Side-chain replacements in a minibinder against a sugar permease

The target is a sugar permease from Lactobacillales: MFFNKKKEDIFAPVNGQIIKLENVNDPVFSSKAMGDGFGIEPEENHIYSPIIGKVISVFPTKHAILLETKKGQSVLVHIGIDTVELNGQGIDVHVAEGQKVSEETLLATVDLPFILEQGKQTTVIVAFEDIASIELINNNHVKVHEKLGDL

The starting minibinder is: MEKIIYKVISIDDEGNQYEEIFDSFKKASDYLFEEFGIKWTPEDEQVALEFNVQKPDGQWPVFVFRLKVN

Predicted complex (target, then binder):
Amino acid sequence: MFFNKKKEDIFAPVNGQIIKLENVNDPVFSSKAMGDGFGIEPEENHIYSPIIGKVISVFPTKHAILLETKKGQSVLVHIGIDTVELNGQGIDVHVAEGQKVSEETLLATVDLPFILEQGKQTTVIVAFEDIASIELINNNHVKVHEKLGDL
Amino acid sequence: MEKIIYKVISIDDEGNQYEEIFDSFKKASDYLFEEFGIKWTPEDEQVALEFNVQKPDGQWPVFVFRLKVN
């Protein structure tokens, strides 16, 4: 039996271009107030879980989902920028509080043209609470379910 | 029995980050109202919320998390 030092994998939640967290156009995230993480400019409308764990909460405005890994690491998936103002329009969440998730679990479908038409950015943000720095294996274009690093 | 905490994260207009932790809904609710004018009522069933608080210099994002801790 090993020393319980297994790291937990981080997966790409959607096909797209990685954006370094400091370059995301949202000061809460770019300042790392919610921990370090990354953005992805999504090329497709299906957003999958970036971790293996469970759903802690689905925001009533559907634009954000709070997850927890098996080791208890909190992970926030935030769909778009200022999309809280859309009050759930353009986002359909497919998971519920308490549900177990893996990298193959569909969290949400997003009407990307609608969000853009409303003047909002579609950047998907993944932030890891209390993590000062993460290192991604791939900082460029990624494919959904691709391992990006570990926690 | 798991303990419930309420974590409030906000950023002011100078870029300063604030994190406040409360051990009851009432303390968190009073803080949100006193500091941001946010009315957060017990009828809310949501575990996490985001508010955009309007200020003369722009919007201030405020995140509220209701968390179970072990």

All structures, and all judgments of whether binding rises, falls or holds, are computed rather than measured.

1. Does I11→R/N52→V make the binder stick better to the target? Prediction: No, binding is worse than with the starting design. Binder I11 rests against target V28 and A33, while binder N52 hydrogen-bonds to target E85. The variant has no reliable bound structure, so either the charge on a nonpolar patch or the loss of a polar group could be responsible. The start remains the parent sequence, the best design so far and the basis of the next trial.

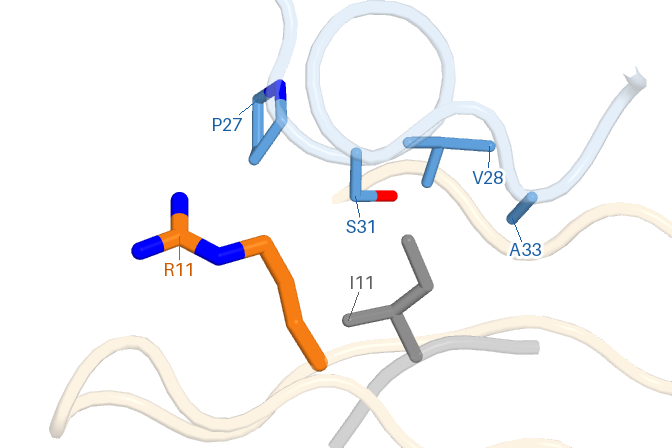
Binder I11→R beside target P27, V28, S31 and A33, with the old side chain gray, the new one orange and target residues blue. These views use one predicted model apiece and draw its polar contacts as dashes; the discussion ignores those that don't recur across predictions.

2. Does I9→L/L49→I compromise recognition of the target? Prediction: No, recognition is essentially unaffected. Binder position 9 still touches target M34, and position 49 still touches target P60. Leucine and isoleucine share size and hydrophobicity, and their different branching appears tolerated here. The parent sequence stays.

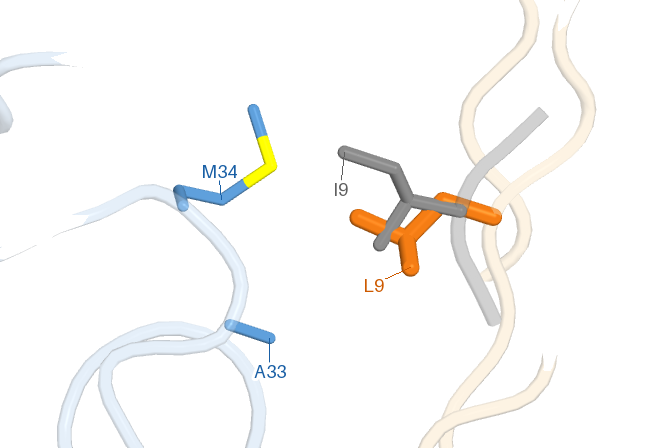
Binder I9→L beside target A33 and M34.

3. How does the I11→V/L49→F variant bind compared with the parent sequence? Prediction: It binds far more tightly. In the binder's first strand, V11 meets target P27 and V28, where isoleucine meets V28 and A33. In the third strand, F49 keeps leucine's contact with target P60. Aromatic faces suit proline rings, which may help, but the trial does not separate the replacements. Both are carried forward.

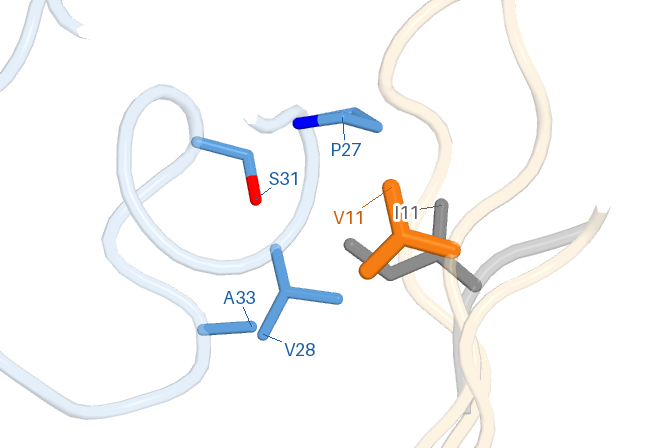
Binder I11→V beside target P27, V28, S31 and A33.

4. Is it true, as my colleague thinks, that V11→W/F65→M binds more poorly than the parent sequence? Prediction: Yes, far more poorly. Binder V11 lies against target P27 and V28, and binder F65 against target M34. No dependable complex emerges for the variant. Tryptophan may crowd the first site, or methionine may fill the second less well than a ring. Neither is kept.

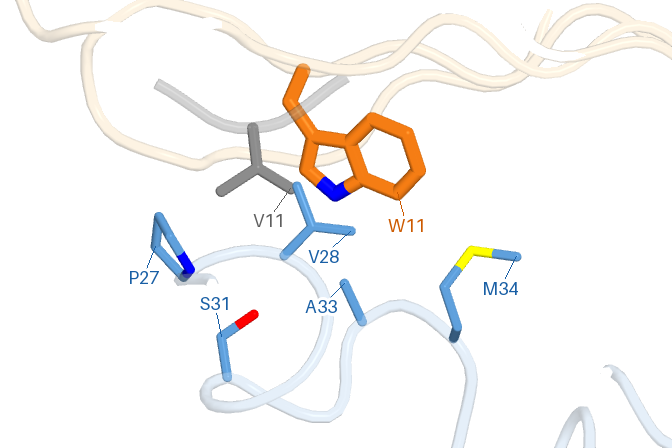
Binder V11→W near target P27, V28, A33 and M34.

5. Should I expect E50→S to boost binding? Prediction: No, expect a steep decline. Binder E50, in the third strand, hydrogen-bonds to target H63 and H78 and lies against target F59, H63 and V84. The variant cannot be placed with confidence, but serine probably lacks the reach and the carboxylate needed to engage these histidines. E50 stays.

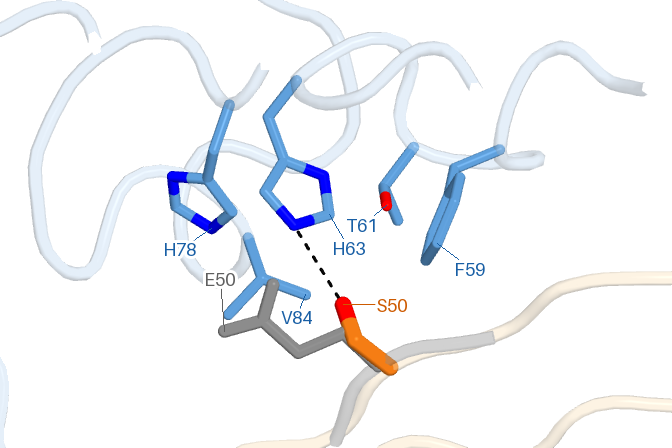
Binder E50→S near target F59, H63, H78 and V84.

6. With A48→V/Q59→K, does the binder become less sticky toward the target? Prediction: Yes, much less sticky. Binder A48 touches target F59, and binder Q59 hydrogen-bonds to target E85. With no trustworthy structure for the variant, the cause is uncertain: branched valine may crowd the ring, or lysine may upset the polar contact. The parent sequence is unchanged.

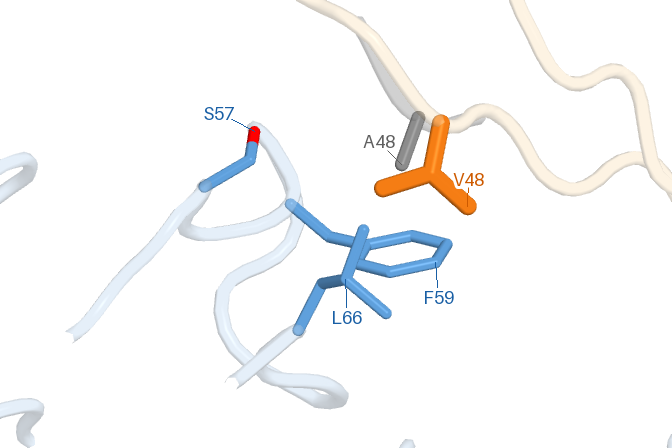
Binder A48→V beside target S57, F59 and L66.

7. In your view, does P61→T make the binder stick better? Prediction: Yes, it improves binding greatly. In the binder's fourth strand, proline touches target P27 and V28, whereas threonine touches only V28. Nearby binder F63 gains target M34 and loses target F29 and H78. These contacts do not readily explain the gain. Threonine favors strands and restores the backbone NH that proline lacks, so it may steady the sheet. T61 is carried forward.

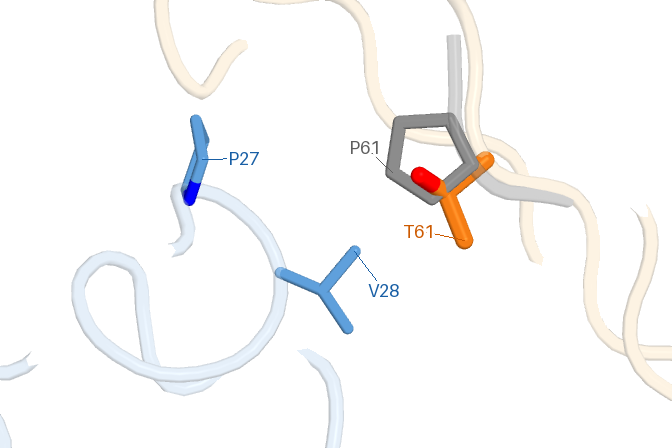
Binder P61→T beside target P27 and V28.

8. Does Q17→R/F49→L compromise recognition of the target? Prediction: Yes, recognition is compromised. In the binder's second strand, arginine moves the hydrogen bond of position 17 from the backbone of target S31 to that of A33, and forms a salt bridge with target E129. However, binder E19 now lies near the like-charged E129, and binder L49 offers target P60 no aromatic face. Either might outweigh the bridge. The pair is dropped.

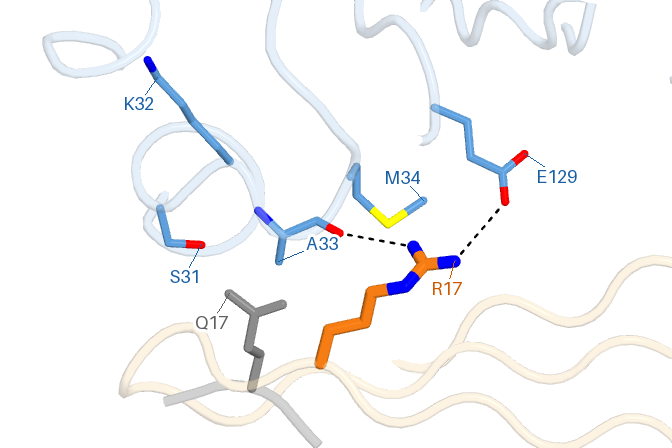
Binder Q17→R near target S31, A33 and E129.

9. How does D13→P/Q17→R bind compared with the parent sequence? Prediction: It binds more tightly. Binder loop position 13 only grazes target P27 before and after, though proline may stiffen the loop. Binder R17 again trades the target S31 backbone for that of A33, while the backbone of binder G15 gains a hydrogen bond to S31. Neither replacement is isolated, but the result hints that F49→L hurts in trial 8. P13 and R17 are carried forward.

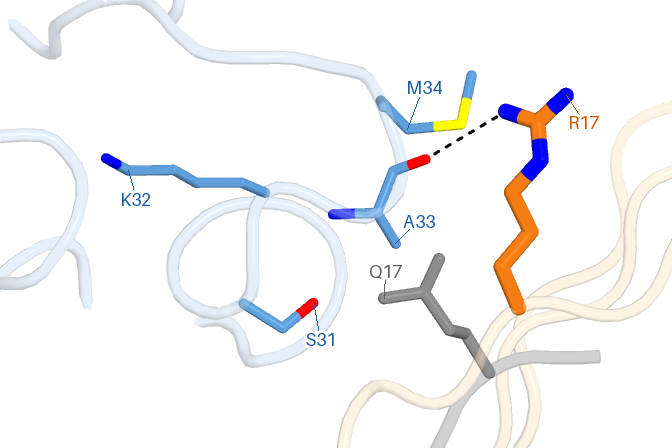
Binder Q17→R near target S31, K32, A33 and M34.

10. Is my colleague right that A48→S binds more poorly than the parent sequence? Prediction: Yes, binding is weaker. Binder S48 keeps alanine's contact with target F59 and adds a hydrogen bond to target S57, while binder Q59 loses its bond to target D82. The new bond may not repay the cost of taking a hydroxyl out of water and fitting it beside a ring. A48 stays.

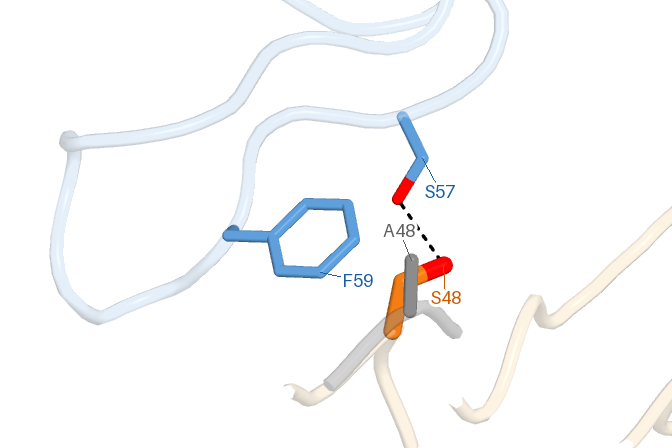
Binder A48→S beside target S57 and F59.

11. Should I expect N52→R to boost binding? Prediction: No, expect a large decline. Binder N52, in the third strand, hydrogen-bonds to target D82 and E85. Arginine instead forms salt bridges with target D26 and D82, and binder Q59 loses its bond to D82. A compact hydrogen-bond network seems to matter more here than opposite charge. N52 stays.

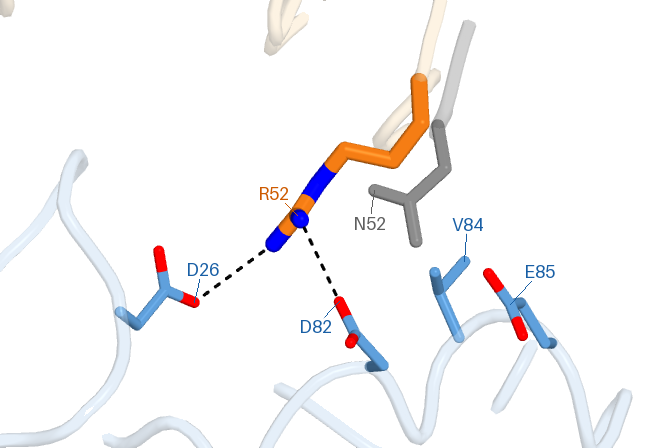
Binder N52→R near target D26, D82, V84 and E85.

12. With I9→V/A48→F, does the binder become less sticky? Prediction: Yes, far less sticky. In the parent sequence, binder I9 only brushes target M34, while binder A48 sits against target F59. The variant yields no reliable placement. The likelier cause is a large ring forced into space suited to a methyl group, although both replacements could contribute. Neither is kept.

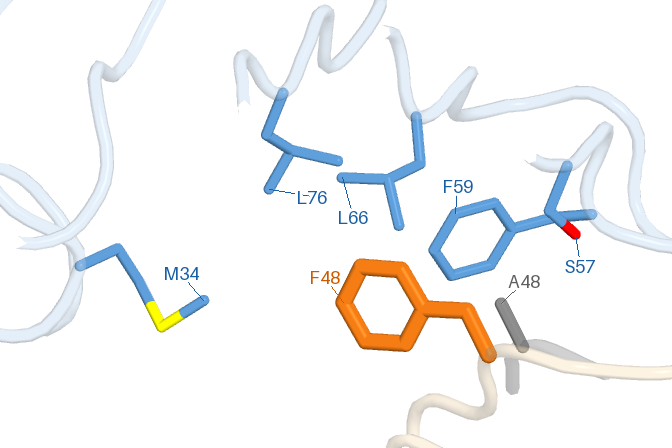
Binder A48→F near target M34, S57, F59, L66 and L76.

13. Does I9→V/E14→W make the binder stick better? Prediction: No, binding stays roughly where it is. Binder V9 skims target M34 just as isoleucine does. In the binder's loop, E14 grazes target P27, and tryptophan finds no lasting partner. The apparent tolerance of V9 points to A48→F as the problem in trial 12. The parent sequence stays.

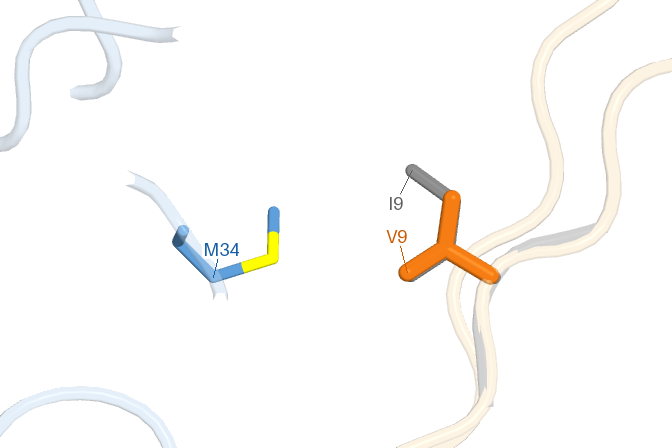
Binder I9→V beside target M34.

14. Does Q59→K compromise recognition of the target? Prediction: No, recognition is about the same. In the binder's fourth strand, glutamine's hydrogen bond to target D82 becomes a lysine salt bridge, apparently an even trade. This suggests that A48→V drives the loss in trial 6, although the parent sequence there is different. Q59 stays.

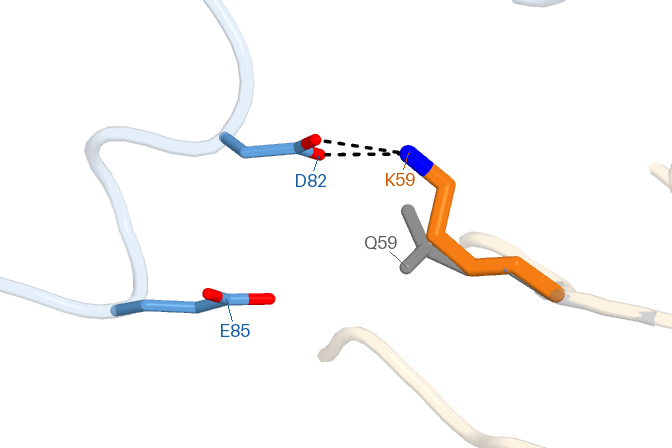
Binder Q59→K beside target D82 and E85.

15. How does R17→K bind compared with the parent sequence? Prediction: It binds more weakly. Binder K17 still touches target A33 and gains a salt bridge with target D130, but it lacks arginine's hydrogen bond to the A33 backbone. Since the charge is unchanged, the shape and hydrogen bonding of the guanidinium group probably matter. R17 stays.

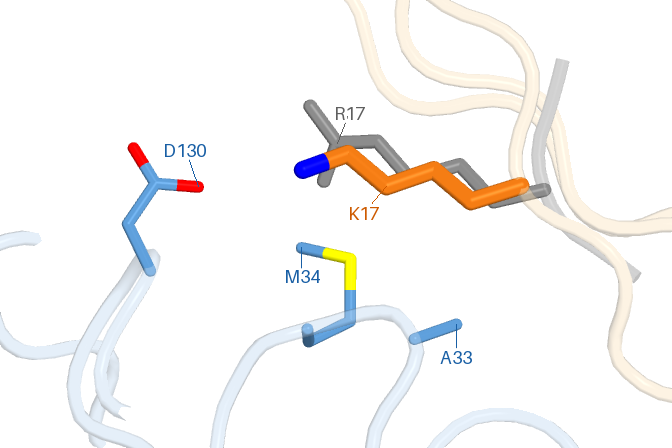
Binder R17→K near target A33, M34 and D130.

16. Is it true, as my colleague suspects, that R17→Y/N52→R binds more poorly than the parent sequence? Prediction: Yes, much more poorly. Binder Y17 touches target A33 without arginine's bond to its backbone. Binder R52 again exchanges hydrogen bonds to target D82 and E85 for salt bridges with D26 and D82. Because N52→R alone gives a large predicted loss, tyrosine's share is unclear. Neither is kept.

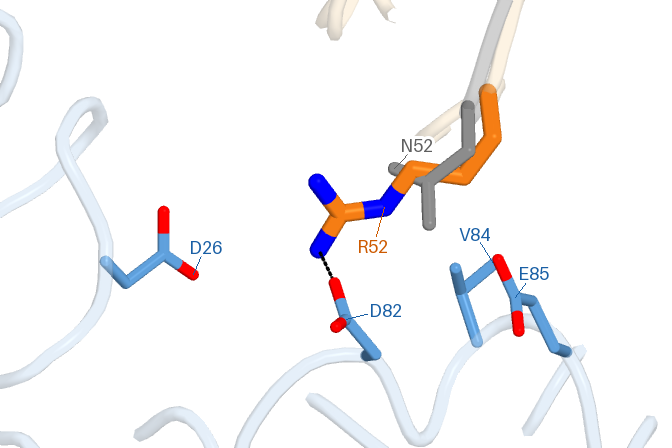
Binder N52→R beside target D26, D82, V84 and E85.

17. Should I expect R17→F/E50→R to boost binding? Prediction: No, expect a sharp decline. Phenylalanine cannot reproduce the hydrogen bond from binder R17 to the target A33 backbone. Arginine replaces the acceptor that binder E50 offers target H63 and H78 with a longer, positive donor. No convincing complex emerges, but trial 5 suggests that losing E50 could be enough. The parent sequence stays.

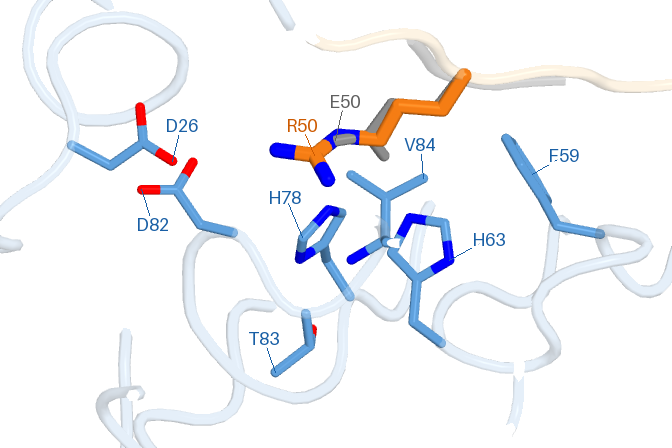
Binder E50→R, with the variant laid onto the earlier design's pose, near target F59, H63, H78 and V84.

18. With N52→W, does the binder become less sticky toward the target? Prediction: Yes, less sticky. Binder W52 spreads over target D82, V84 and E85 but lacks asparagine's hydrogen bonds to the acids, and binder Q59 again loses its bond to D82. As with arginine, a larger side chain seems to disrupt the polar network. N52 stays.

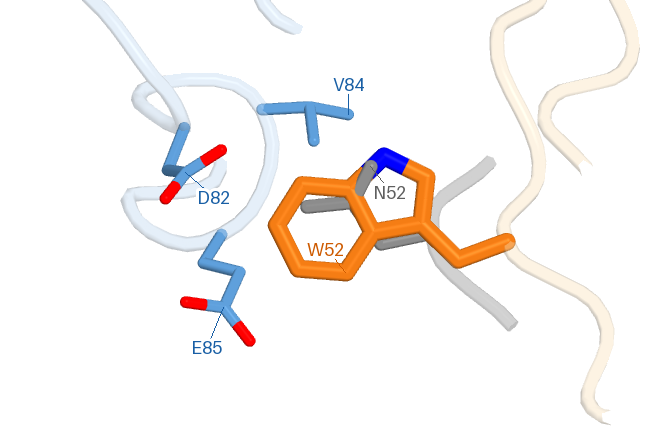
Binder N52→W beside target D82, V84 and E85.

19. Does A48→L/F49→V make the binder stick better? Prediction: No, it makes binding far worse. Binder A48 and F49 meet the adjacent target residues F59 and P60, and the variant has no dependable bound structure. Leucine may overfill the alanine site, and valine may cover the proline poorly, but their effects are not separated. Neither is kept.

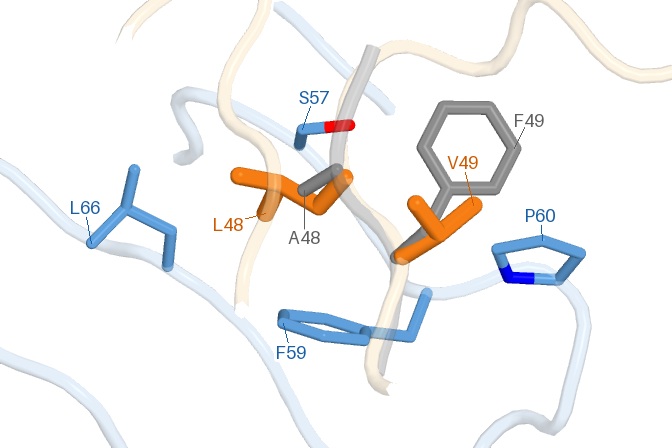
Binder A48→L/F49→V near target S57, F59, P60 and L66.

The best design in the series carries I11→V/D13→P/Q17→R/L49→F/P61→T. Its interface is modelled with confidence, and it is predicted to bind far better than the start. Its sequence is: MEKIIYKVISVDPEGNRYEEIFDSFKKASDYLFEEFGIKWTPEDEQVAFEFNVQKPDGQWTVFVFRLKVN

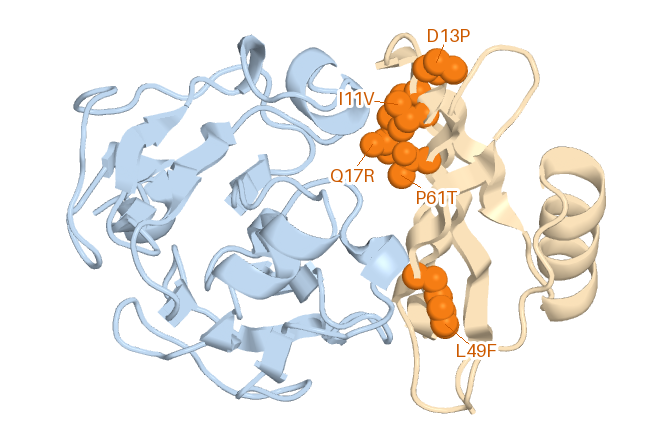
The whole final complex, with the target pale blue, the binder pale orange and side chains that differ from the start as orange spheres.

Against this target, the predictions favor a closely fitted third strand in the binder: a small, nonpolar alanine at 48 against target F59, probably an aromatic ring at 49 over target P60, glutamate at 50 reaching target H63 and H78, and a compact asparagine at 52 bonding to target D82 and E85. They also favor threonine over proline at binder position 61, and arginine over lysine at 17, where it bonds to the target A33 backbone. Binder V11 and P13 are favored only as parts of pairs.

In the modelled complex, binder V11, F63 and F65 together cover the nonpolar target residues V28, A33, M34, F59 and L66, while binder K7 pairs with target E129. Binder positions 9, 14 and 59 appear to allow some variation. The predictions argue against bulk or a hydroxyl at 48, loss of glutamate at 50, large side chains at 52 and, less certainly, large ones at 11. An added salt bridge or hydrogen bond is not by itself a reason to expect tighter binding.